Fitting a minibinder to a tripartite tricarboxylate transporter family receptor

The surface covered by this binder was part helix and part loop. The target, a tripartite tricarboxylate transporter family receptor, presented hydrophobic and charged side chains along a helix, a neighboring loop containing proline and phenylalanine, and the tail end of its own chain. The binder was a three-helix miniprotein of 67 residues. Every structure and outcome described here came from computation, and none from experiment.

Target sequence: MFKQTALALALLMPLAATAAYPDKPVKIIVSNPPGGPVDVMLRVLASKLGAAWGQPVVVENKPGASGIISTGALVKSAPDGYTLGMVVASSVTIVPFAVDSLPFDPQKDLQPISLVARTPFIFIVPKDSPLKTWEDFVRESQSRNLSVGSFSIGTAFHLVWEQTARRAGIKALYVPSSSSGKTQNDLIGGQLDVGLDAPSSSKGLIDSGRLRALAITSPERFGGLPGTPTLEESGLKGYAPQPWIGLMAPAGTPRDRVALIQKSVSDILKEPAMKAQMETLGMIPIGSSPEELAATIEADRADMGPLIKELGIKLQ

Starting binder sequence: MKFTKEELEEEIRLLQAEIARAEGFENLWPILEVILEFAEETDDPKKLERYEESLLRVRDYFRRKNQ

This is the structural model for those sequences.
């Protein structure tokens, strides 16, 4: 009896080795304020993850200091899969170069899970602008002191602009703005020649004929703005600069938990309803592997680091 | 390390108070709070040395720009 019991117990040890994961609520930290596009997308994703896992998935907004507060909170969290972070590209690709004083290194201290979405920009002008096309903008920039502005969510708009201007040979003055609404008003009021904005933010004014979109930074046209060409269609071959939103965990999170989270996220992002909602928010769903996000981060840091240093950009 | 852990934490709080009285440096205060939280949670001398370096970089930046 004891020999049979001992053998049966030894044979069952591999089968009894795992507690279910997740077996308690999961938290996702995000740097964006409540109610914005990233927050709205994340809350839908969190609800769907909660349904898939049978555990609450709760969103905690930690805005401030260009994502340093939220990223710091994530880095300090237990590497057990119960605290995750939704990060915007700038928090891990720009901030480490623009802030000398970080007490953490996102490259070393965070584990990629999945590139969740790309967030293209559009170049917009007033409807009555003499700039009818992207090509008009490039040409006119050579002989006029044009101004280019965007709302200052972070340095991503500025760096995408600087990169685009260099690639296209555009000469213009960059003017940061406090919001999409101010950018749009300055365009309509004639205080600004060209604006950068999210498609979802300006779509209504474009449809109503108050603004015109010259180009979009995505590799393909955005379904909500089918008349707006890409930068590649406008002569910038192989150029589609897009910020991204990624899901990350503290470094040391178990690989099997990372894999489960990534698969769950990828499956949700393939749902037609989820895709449609993300596109309404101006997002292109991706759902990448952890390795694809890691490679994206590495490539962006290689591109952005020298540019940040050359421009002398410091986060204030 | 120039500071003990307790001295590092006190220096961070003192610099936060200086920054709170200055105009145009509001973004530095939360950075110091993150450094403080990291310092409070460890006794590892190598980590504390790194956090001291972070503090000194913020302080040197602030004092150069607030002249």
């Amino acid at each position: 009896m004891f020999k049979q019991t001992a053998l049966a117990l030894a044979l069952l040890m591999p089968l009894a080795a795992t507690a279910a994961y997740p077996d308690k609520p999961v938290k996702i930290i995000v740097s964006n304020p409540p109610g914005g596009p990233v927050d709205v997308m994340l809350r839908v994703l969190a609800s769907k993850l909660g349904a898939a896992w049978g555990q609450p998935v709760v969103v905690e907004n930690k805005p401030g200091a260009s994502g340093i507060i939220s990223t710091g909170a994530l880095v300090k969290s237990a590497p057990d899969g119960y605290t995750l972070g939704m990060v915007v590209a700038s928090s891990v690709t720009i901030v480490p170069f623009a802030v000398d004083s970080l007490p953490f290194d996102p490259q070393k201290d965070l584990q990629p899970i999945s590139l969740v979405a790309r967030t293209p920009f559009i170049f917009i002008v007033p409807k009555d602008s003499p700039l009818k096309t992207w090509e008009d903008f490039v040409r006119e920039s050579q002989s006029r002191n044009l101004s280019v502005g965007s709302f200052s969510i972070g340095t991503a708009f500025h760096l995408v602009w600087e990169q685009t201007a260099r690639r296209a040979g555009i000469k213009a003055l960059y003017v940061p703005s406090s919001s999409s609404g101010k950018t749009q008003n300055d365009l309509i009021g004639g205080q600004l020649d060209v604006g950068l904005d999210a498609p979802s933010s300006s779509k209504g004014l474009i449809d109503s004929g108050r603004l015109r979109a010259l180009a979009i930074t995505s590799p393909e046209r955005f379904g909500g703005l089918p008349g707006t060409p890409t930068l590649e269609e406008s002569g910038l071959k192989g150029y589609a600069p897009q910020p991204w939103i990624g899901l990350m965990a503290p470094a040391g999170t178990p690989r099997d938990r990372v894999a489960l989270i990534q698969k769950s996220v990828s499956d949700i992002l393939k749902e037609p309803a989820m895709k449609a909602q993300m596109e309404t928010l101006g997002m292109i769903p991706i759902g990448s592997s952890p390795e694809e996000l890691a490679a994206t981060i590495e490539a962006d840091r290689a591109d952005m680091g020298p540019l940040i240093k050359e421009l002398g950009i410091k986060l204030q | 390390m120039k500071f003990t852990k307790e001295e590092l934490e006190e220096e961070i709080r003192l610099l936060q108070a200086e920054i709170a009285r200055a105009e145009g440096f509001e973004n530095l205060w939360p950075i110091l709070e993150v450094i403080l939280e990291f310092a409070e949670e460890t006794d590892d001398p190598k980590k504390l040395e790194r956090y001291e370096e972070s503090l000194l970089r913020v302080r040197d930046y602030f004092r150069r720009k607030n002249q």

Each trial added mutations to the template, meaning the best design so far. The first template was the starting binder, which could not be placed reliably on the target.

Trial 1 changed glutamate 37 to tryptophan, serine 54 to leucine and tyrosine 61 to asparagine, and the variant ranked worse. The mutations put large hydrophobic side chains on helices 2 and 3 and took an aromatic ring off helix 3. Neither design had a dependable position on the target, so contacts could not explain the decline.

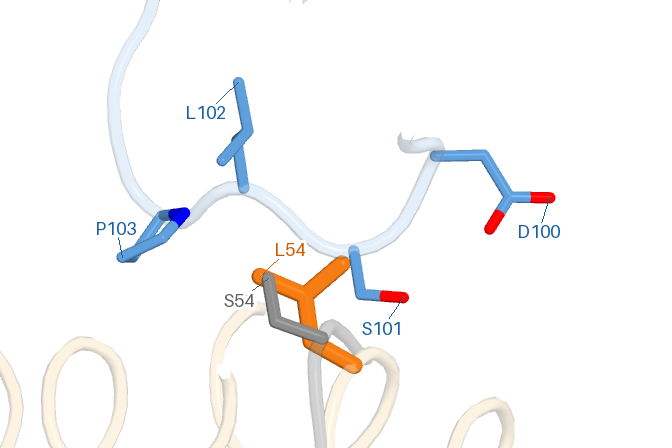
Serine 54 to leucine near target Asp100 through Pro103, with the old side chain gray, the new one orange and the target's residues blue. Each close-up shows one of several predicted models, with close polar atoms joined by dashes; a bond that most other predictions lack is treated as absent in the text.

Trial 2 changed only isoleucine 35 to threonine, and the predicted effect was strongly positive. The binder now had a defined position, with Thr35 on helix 2 resting against the target's Pro103. Threonine is branched like isoleucine but smaller and more polar, so it may have let the helix settle closer to the loop. This variant became the template.

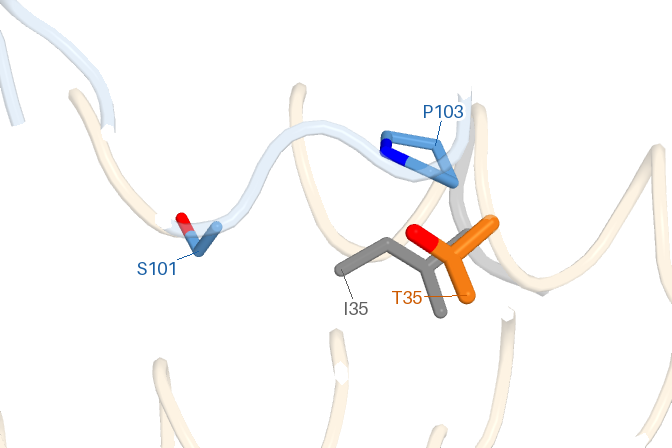
Isoleucine 35 to threonine, beside target Ser101 and Pro103.

Trial 3 combined glutamate 37 to glutamine, arginine 50 to phenylalanine and tyrosine 51 to arginine. It ranked far worse. In the template, Glu37 formed a salt bridge with target Lys76, while on helix 3 Arg50 paired with target Asp109 and Tyr51 lay against target Pro103. The variant lost its reliable placement, plausibly because the charge pairs and the ring went together.

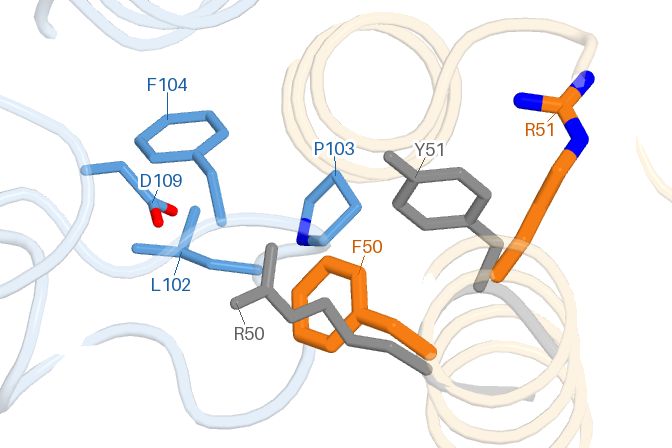
Arginine 50 to phenylalanine and tyrosine 51 to arginine, overlaid on the template's pose near target Pro103, Phe104 and Asp109.

In trial 4, asparagine 27 to serine, isoleucine 31 to threonine and tyrosine 61 to glycine had a strongly negative predicted effect. On helix 2, Ser27 hydrogen bonded through its backbone to target Gln316, but lacked Asn27's bond to the backbone of target Leu315. Position 31 traded packing against target Val99 for a hydrogen bond to Gln316, and Gly61 had no ring to lay against that residue. The binder's Phe38 and Ser54 also slipped off target Pro103, though its Val34 gained that contact. The new polar bonds apparently could not repay the lost packing, and glycine may have loosened helix 3.

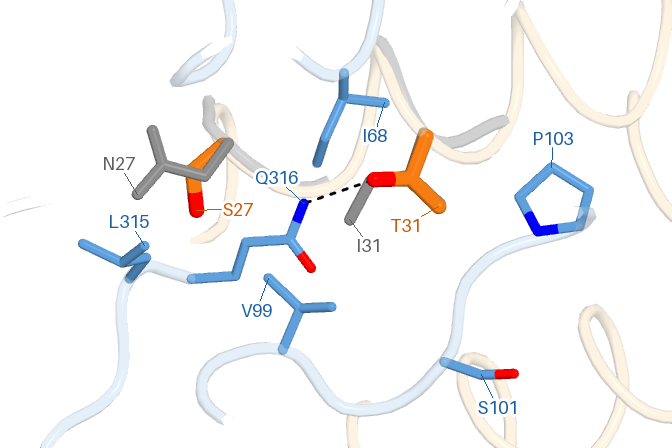
Isoleucine 31 to threonine and asparagine 27 to serine, with target Ile68, Val99, Leu315 and Gln316.

Trial 5 changed proline 30 to aspartate, phenylalanine 38 to methionine and serine 54 to alanine, and it ranked better. Asp30 kept proline's contact with target Ala65 and added Ile69. Met38 covered the target's Val75, Lys76, Pro103 and Phe104 as phenylalanine had, giving up only Gly72. Ala54 still met Pro103 but could not hydrogen bond to the backbone of target Ser101.

Nearby, the binder's Ile31 and Val34 gained packing against target Ile68, while Val34 left Phe104 and Glu37 lost its salt bridge. Removing a proline and swapping a rigid ring for a flexible chain may have seated helix 2 better, though no single mutation could be credited. All three were carried forward.

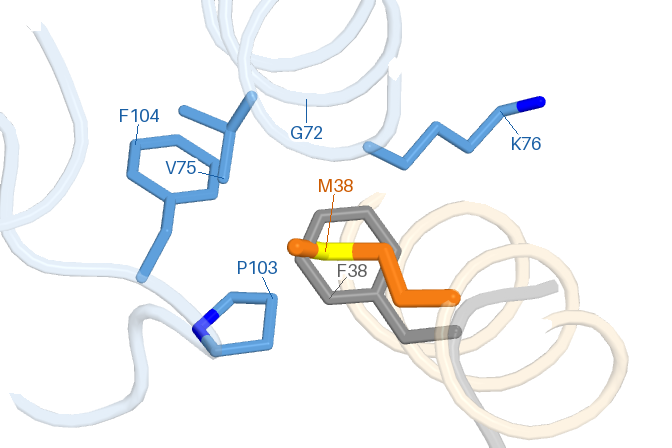
Phenylalanine 38 to methionine, among target Gly72, Val75, Lys76, Pro103 and Phe104.

Trial 6, arginine 57 to lysine, left the ranking essentially unchanged. From helix 3, either side chain hydrogen bonded to the backbone of target Asp100 and leaned on Ser101. Both are long and positively charged, which probably let them do the same job. The template kept arginine.

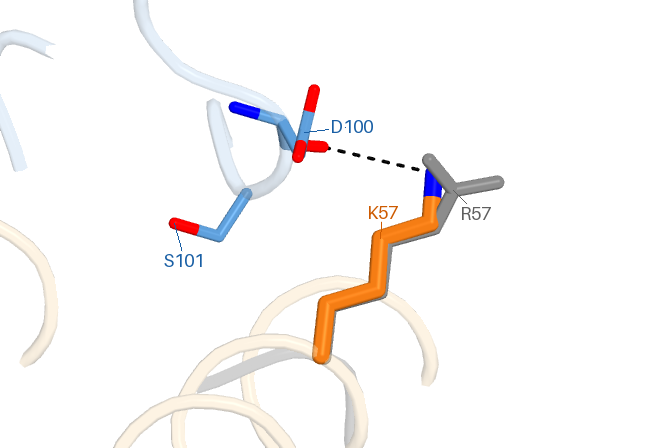
Arginine 57 to lysine, next to target Asp100 and Ser101.

Trial 7 brought together valine 34 to alanine, glutamate 37 to tyrosine and alanine 54 to glutamate, with a large negative predicted effect. No trustworthy placement remained. Val34 had sat against target Ile68 and Ile69, Ala54 had met target Pro103, and Glu37 had only grazed target Lys76. Shrinking a hydrophobic contact or pushing a long, charged side chain toward the loop could each have hurt.

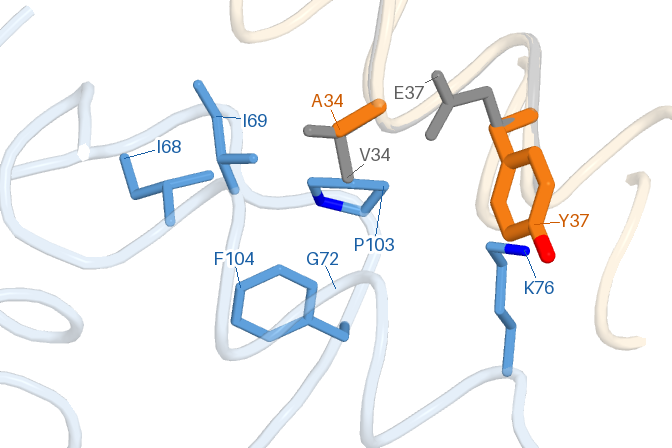
Valine 34 to alanine and glutamate 37 to tyrosine, overlaid on the template's pose near target Ile68, Ile69 and Lys76.

Trial 8 changed glutamate 37 to glutamine, arginine 50 to leucine and tyrosine 61 to phenylalanine. The design ranked far worse, and its position on the target became uncertain. Glu37 had made little contact, and phenylalanine retained the ring that Tyr61 had set against target Gln316. Leucine, however, could not replace Arg50's salt bridge to target Asp109, making it the likeliest cause, though not a proven one.

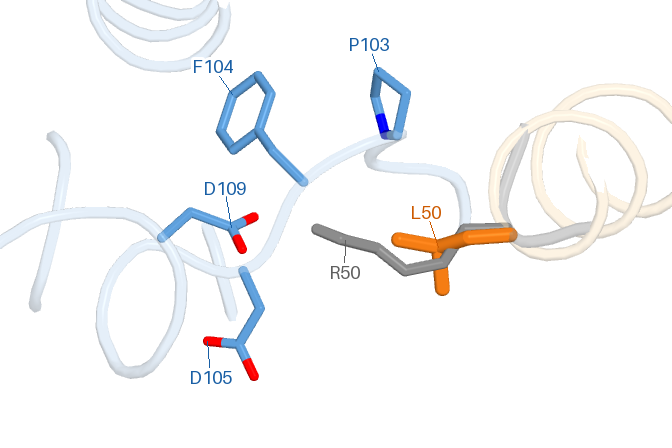
Arginine 50 to leucine, overlaid on the template's pose beside target Pro103, Phe104, Asp105 and Asp109.

For trial 9, the mutations were glutamate 33 to aspartate, alanine 54 to serine and arginine 57 to lysine, and the predicted effect was positive. Ser54 regained its hydrogen bond to the backbone of target Ser101 while staying against Pro103. Lys57 kept arginine's contacts, and position 33 on helix 2 had no lasting contact in either form. A small hydroxyl group suits an exposed loop backbone, so the restored bond was a reasonable explanation, although it was not tested alone. This variant became the template.

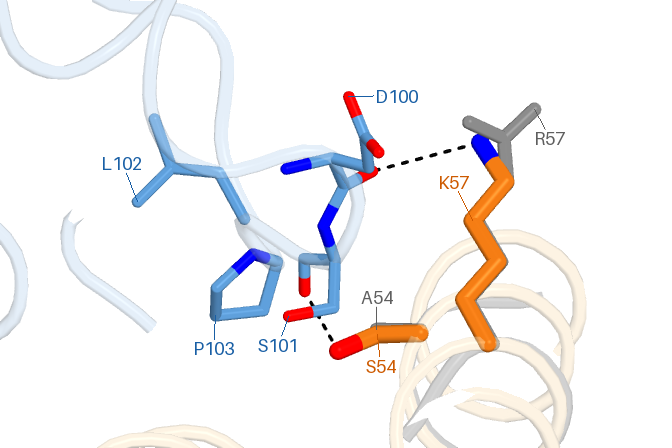
Alanine 54 to serine and arginine 57 to lysine, along target Asp100 through Pro103.

Trial 10 changed isoleucine 12 to methionine, threonine 35 to leucine and lysine 57 to arginine, and ranked far worse. The binder could no longer be placed with confidence. Ile12, on helix 1, had made no steady contact with the target, and arginine had served about as well as lysine earlier. Suspicion therefore fell on Leu35, which, like the original isoleucine, may have been too bulky where threonine met target Pro103.

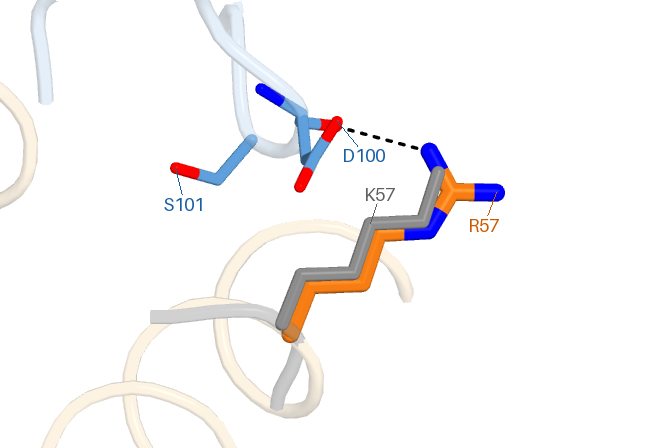
Lysine 57 to arginine, with target Asp100 and Ser101.

The predicted effect of trial 11, glutamate 9 to isoleucine, asparagine 27 to proline and arginine 50 to asparagine, was strongly negative. Position 9 on helix 1 stayed out of the interface. Pro27 still touched target Gln316 but, having no hydrogen bond donor, lost the link to Leu315. The shorter, neutral Asn50 held neither target Pro103 nor Asp109. The losses at these two positions probably outweighed a contact gained between Asp30 and target Ile69.

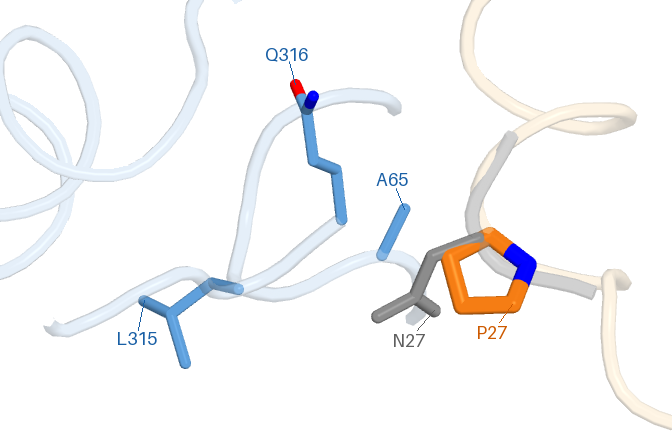
Asparagine 27 to proline, near target Ala65, Leu315 and Gln316.

Trial 12 made one mutation, valine 58 to leucine, and ranked worse. On helix 3, valine had only brushed target Ser101; leucine also brushed Val99, Asp100 and Gln316 without settling against any. The binder's Ser54 shifted its packing from Pro103 to Ser101, and Lys57 lost its hydrogen bond to Asp100. The extra bulk seemed to disturb the fit along the loop, even though Asp30 reached target Ile69 and Glu37 paired again with target Lys76.

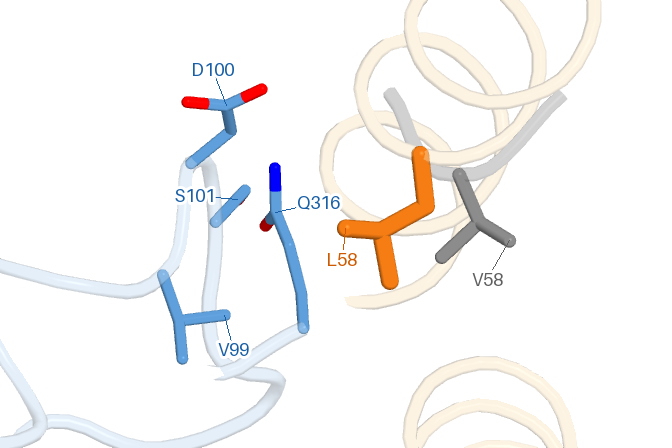
Valine 58 to leucine, among target Val99, Asp100, Ser101 and Gln316.

Trial 13 changed valine 34 to alanine alone, and the predicted effect was sharply negative. Where valine had packed against target Ile68 and Ile69, alanine scarcely reached Ile68. The binder's Glu41 also lost its salt bridge to target Lys76, while Asp30 picked up Ile69. Valine's branched side chain appeared necessary to fill the space against the target helix, and its loss may have contributed in trial 7 too.

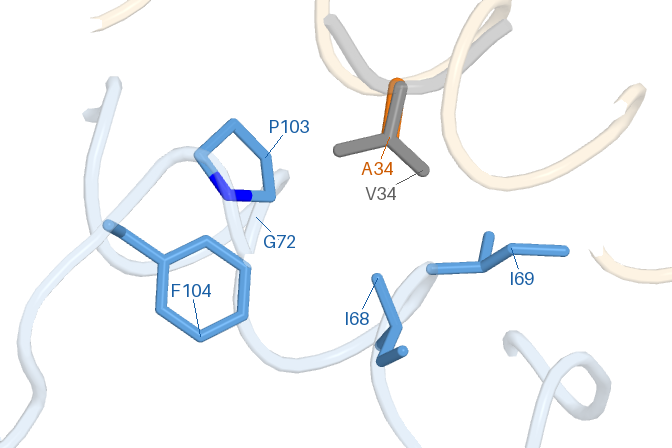
Valine 34 to alanine, with target Ile68, Ile69, Gly72, Pro103 and Phe104.

Trial 14, leucine 28 to proline, ranked far worse. Leu28 had rested against target Gln316, and the variant had no reliable placement. Proline may have both removed that packing and distorted the start of helix 2.

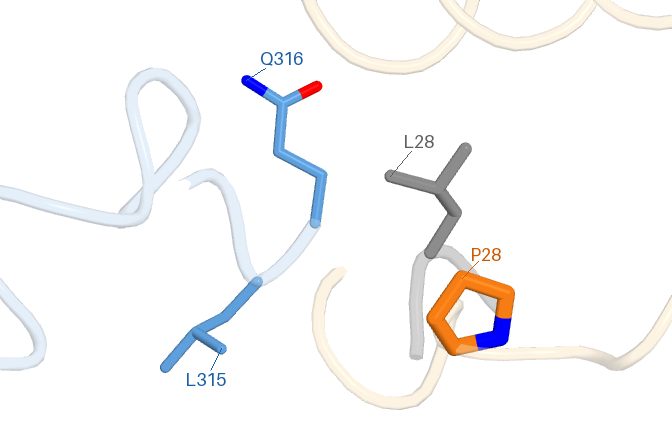
Leucine 28 to proline, beside target Leu315 and Gln316.

The best design overall came from trial 9. It ranked far better than the start and had a confidently predicted interface. It carried proline 30 to aspartate, glutamate 33 to aspartate, isoleucine 35 to threonine, phenylalanine 38 to methionine and arginine 57 to lysine, with position 54 back to serine.

Final binder sequence: MKFTKEELEEEIRLLQAEIARAEGFENLWDILDVTLEMAEETDDPKKLERYEESLLKVRDYFRRKNQ

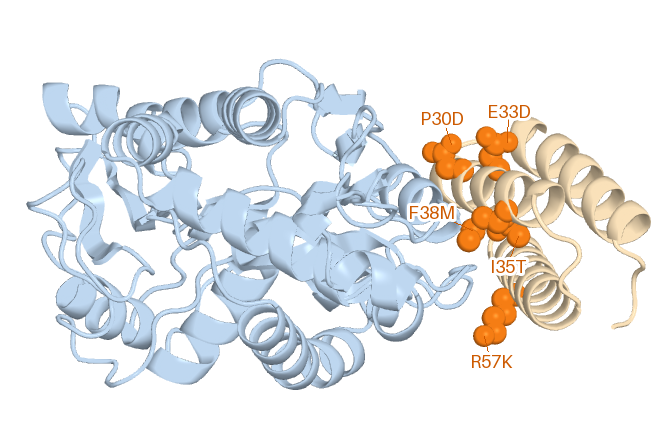
The final complex, with the target pale blue, the binder pale orange and side chains that differ from the start as orange spheres.

For this target, the predictions favored closely fitted side chains on binder helix 2: a small threonine at 35 against target Pro103, branched hydrophobic residues at 31 and 34 against the Ile68 region, and, less certainly, methionine at 38 across Val75, Pro103 and Phe104. The binder's Tyr51 added packing on Pro103, while its Leu28 and Tyr61 met target Gln316.

Around that center, they favored hydrogen bond donors facing the target's backbone, namely Asn27, Ser54 and lysine or arginine at 57, plus complementary charges, with Arg50 facing target Asp109 and Glu41 facing target Lys76. They most clearly disfavored isoleucine at 35, alanine at 34, leucine at 58 and proline at 28. Replacing Arg50 or Asn27 also looked worth avoiding, although those mutations were only ever made alongside others.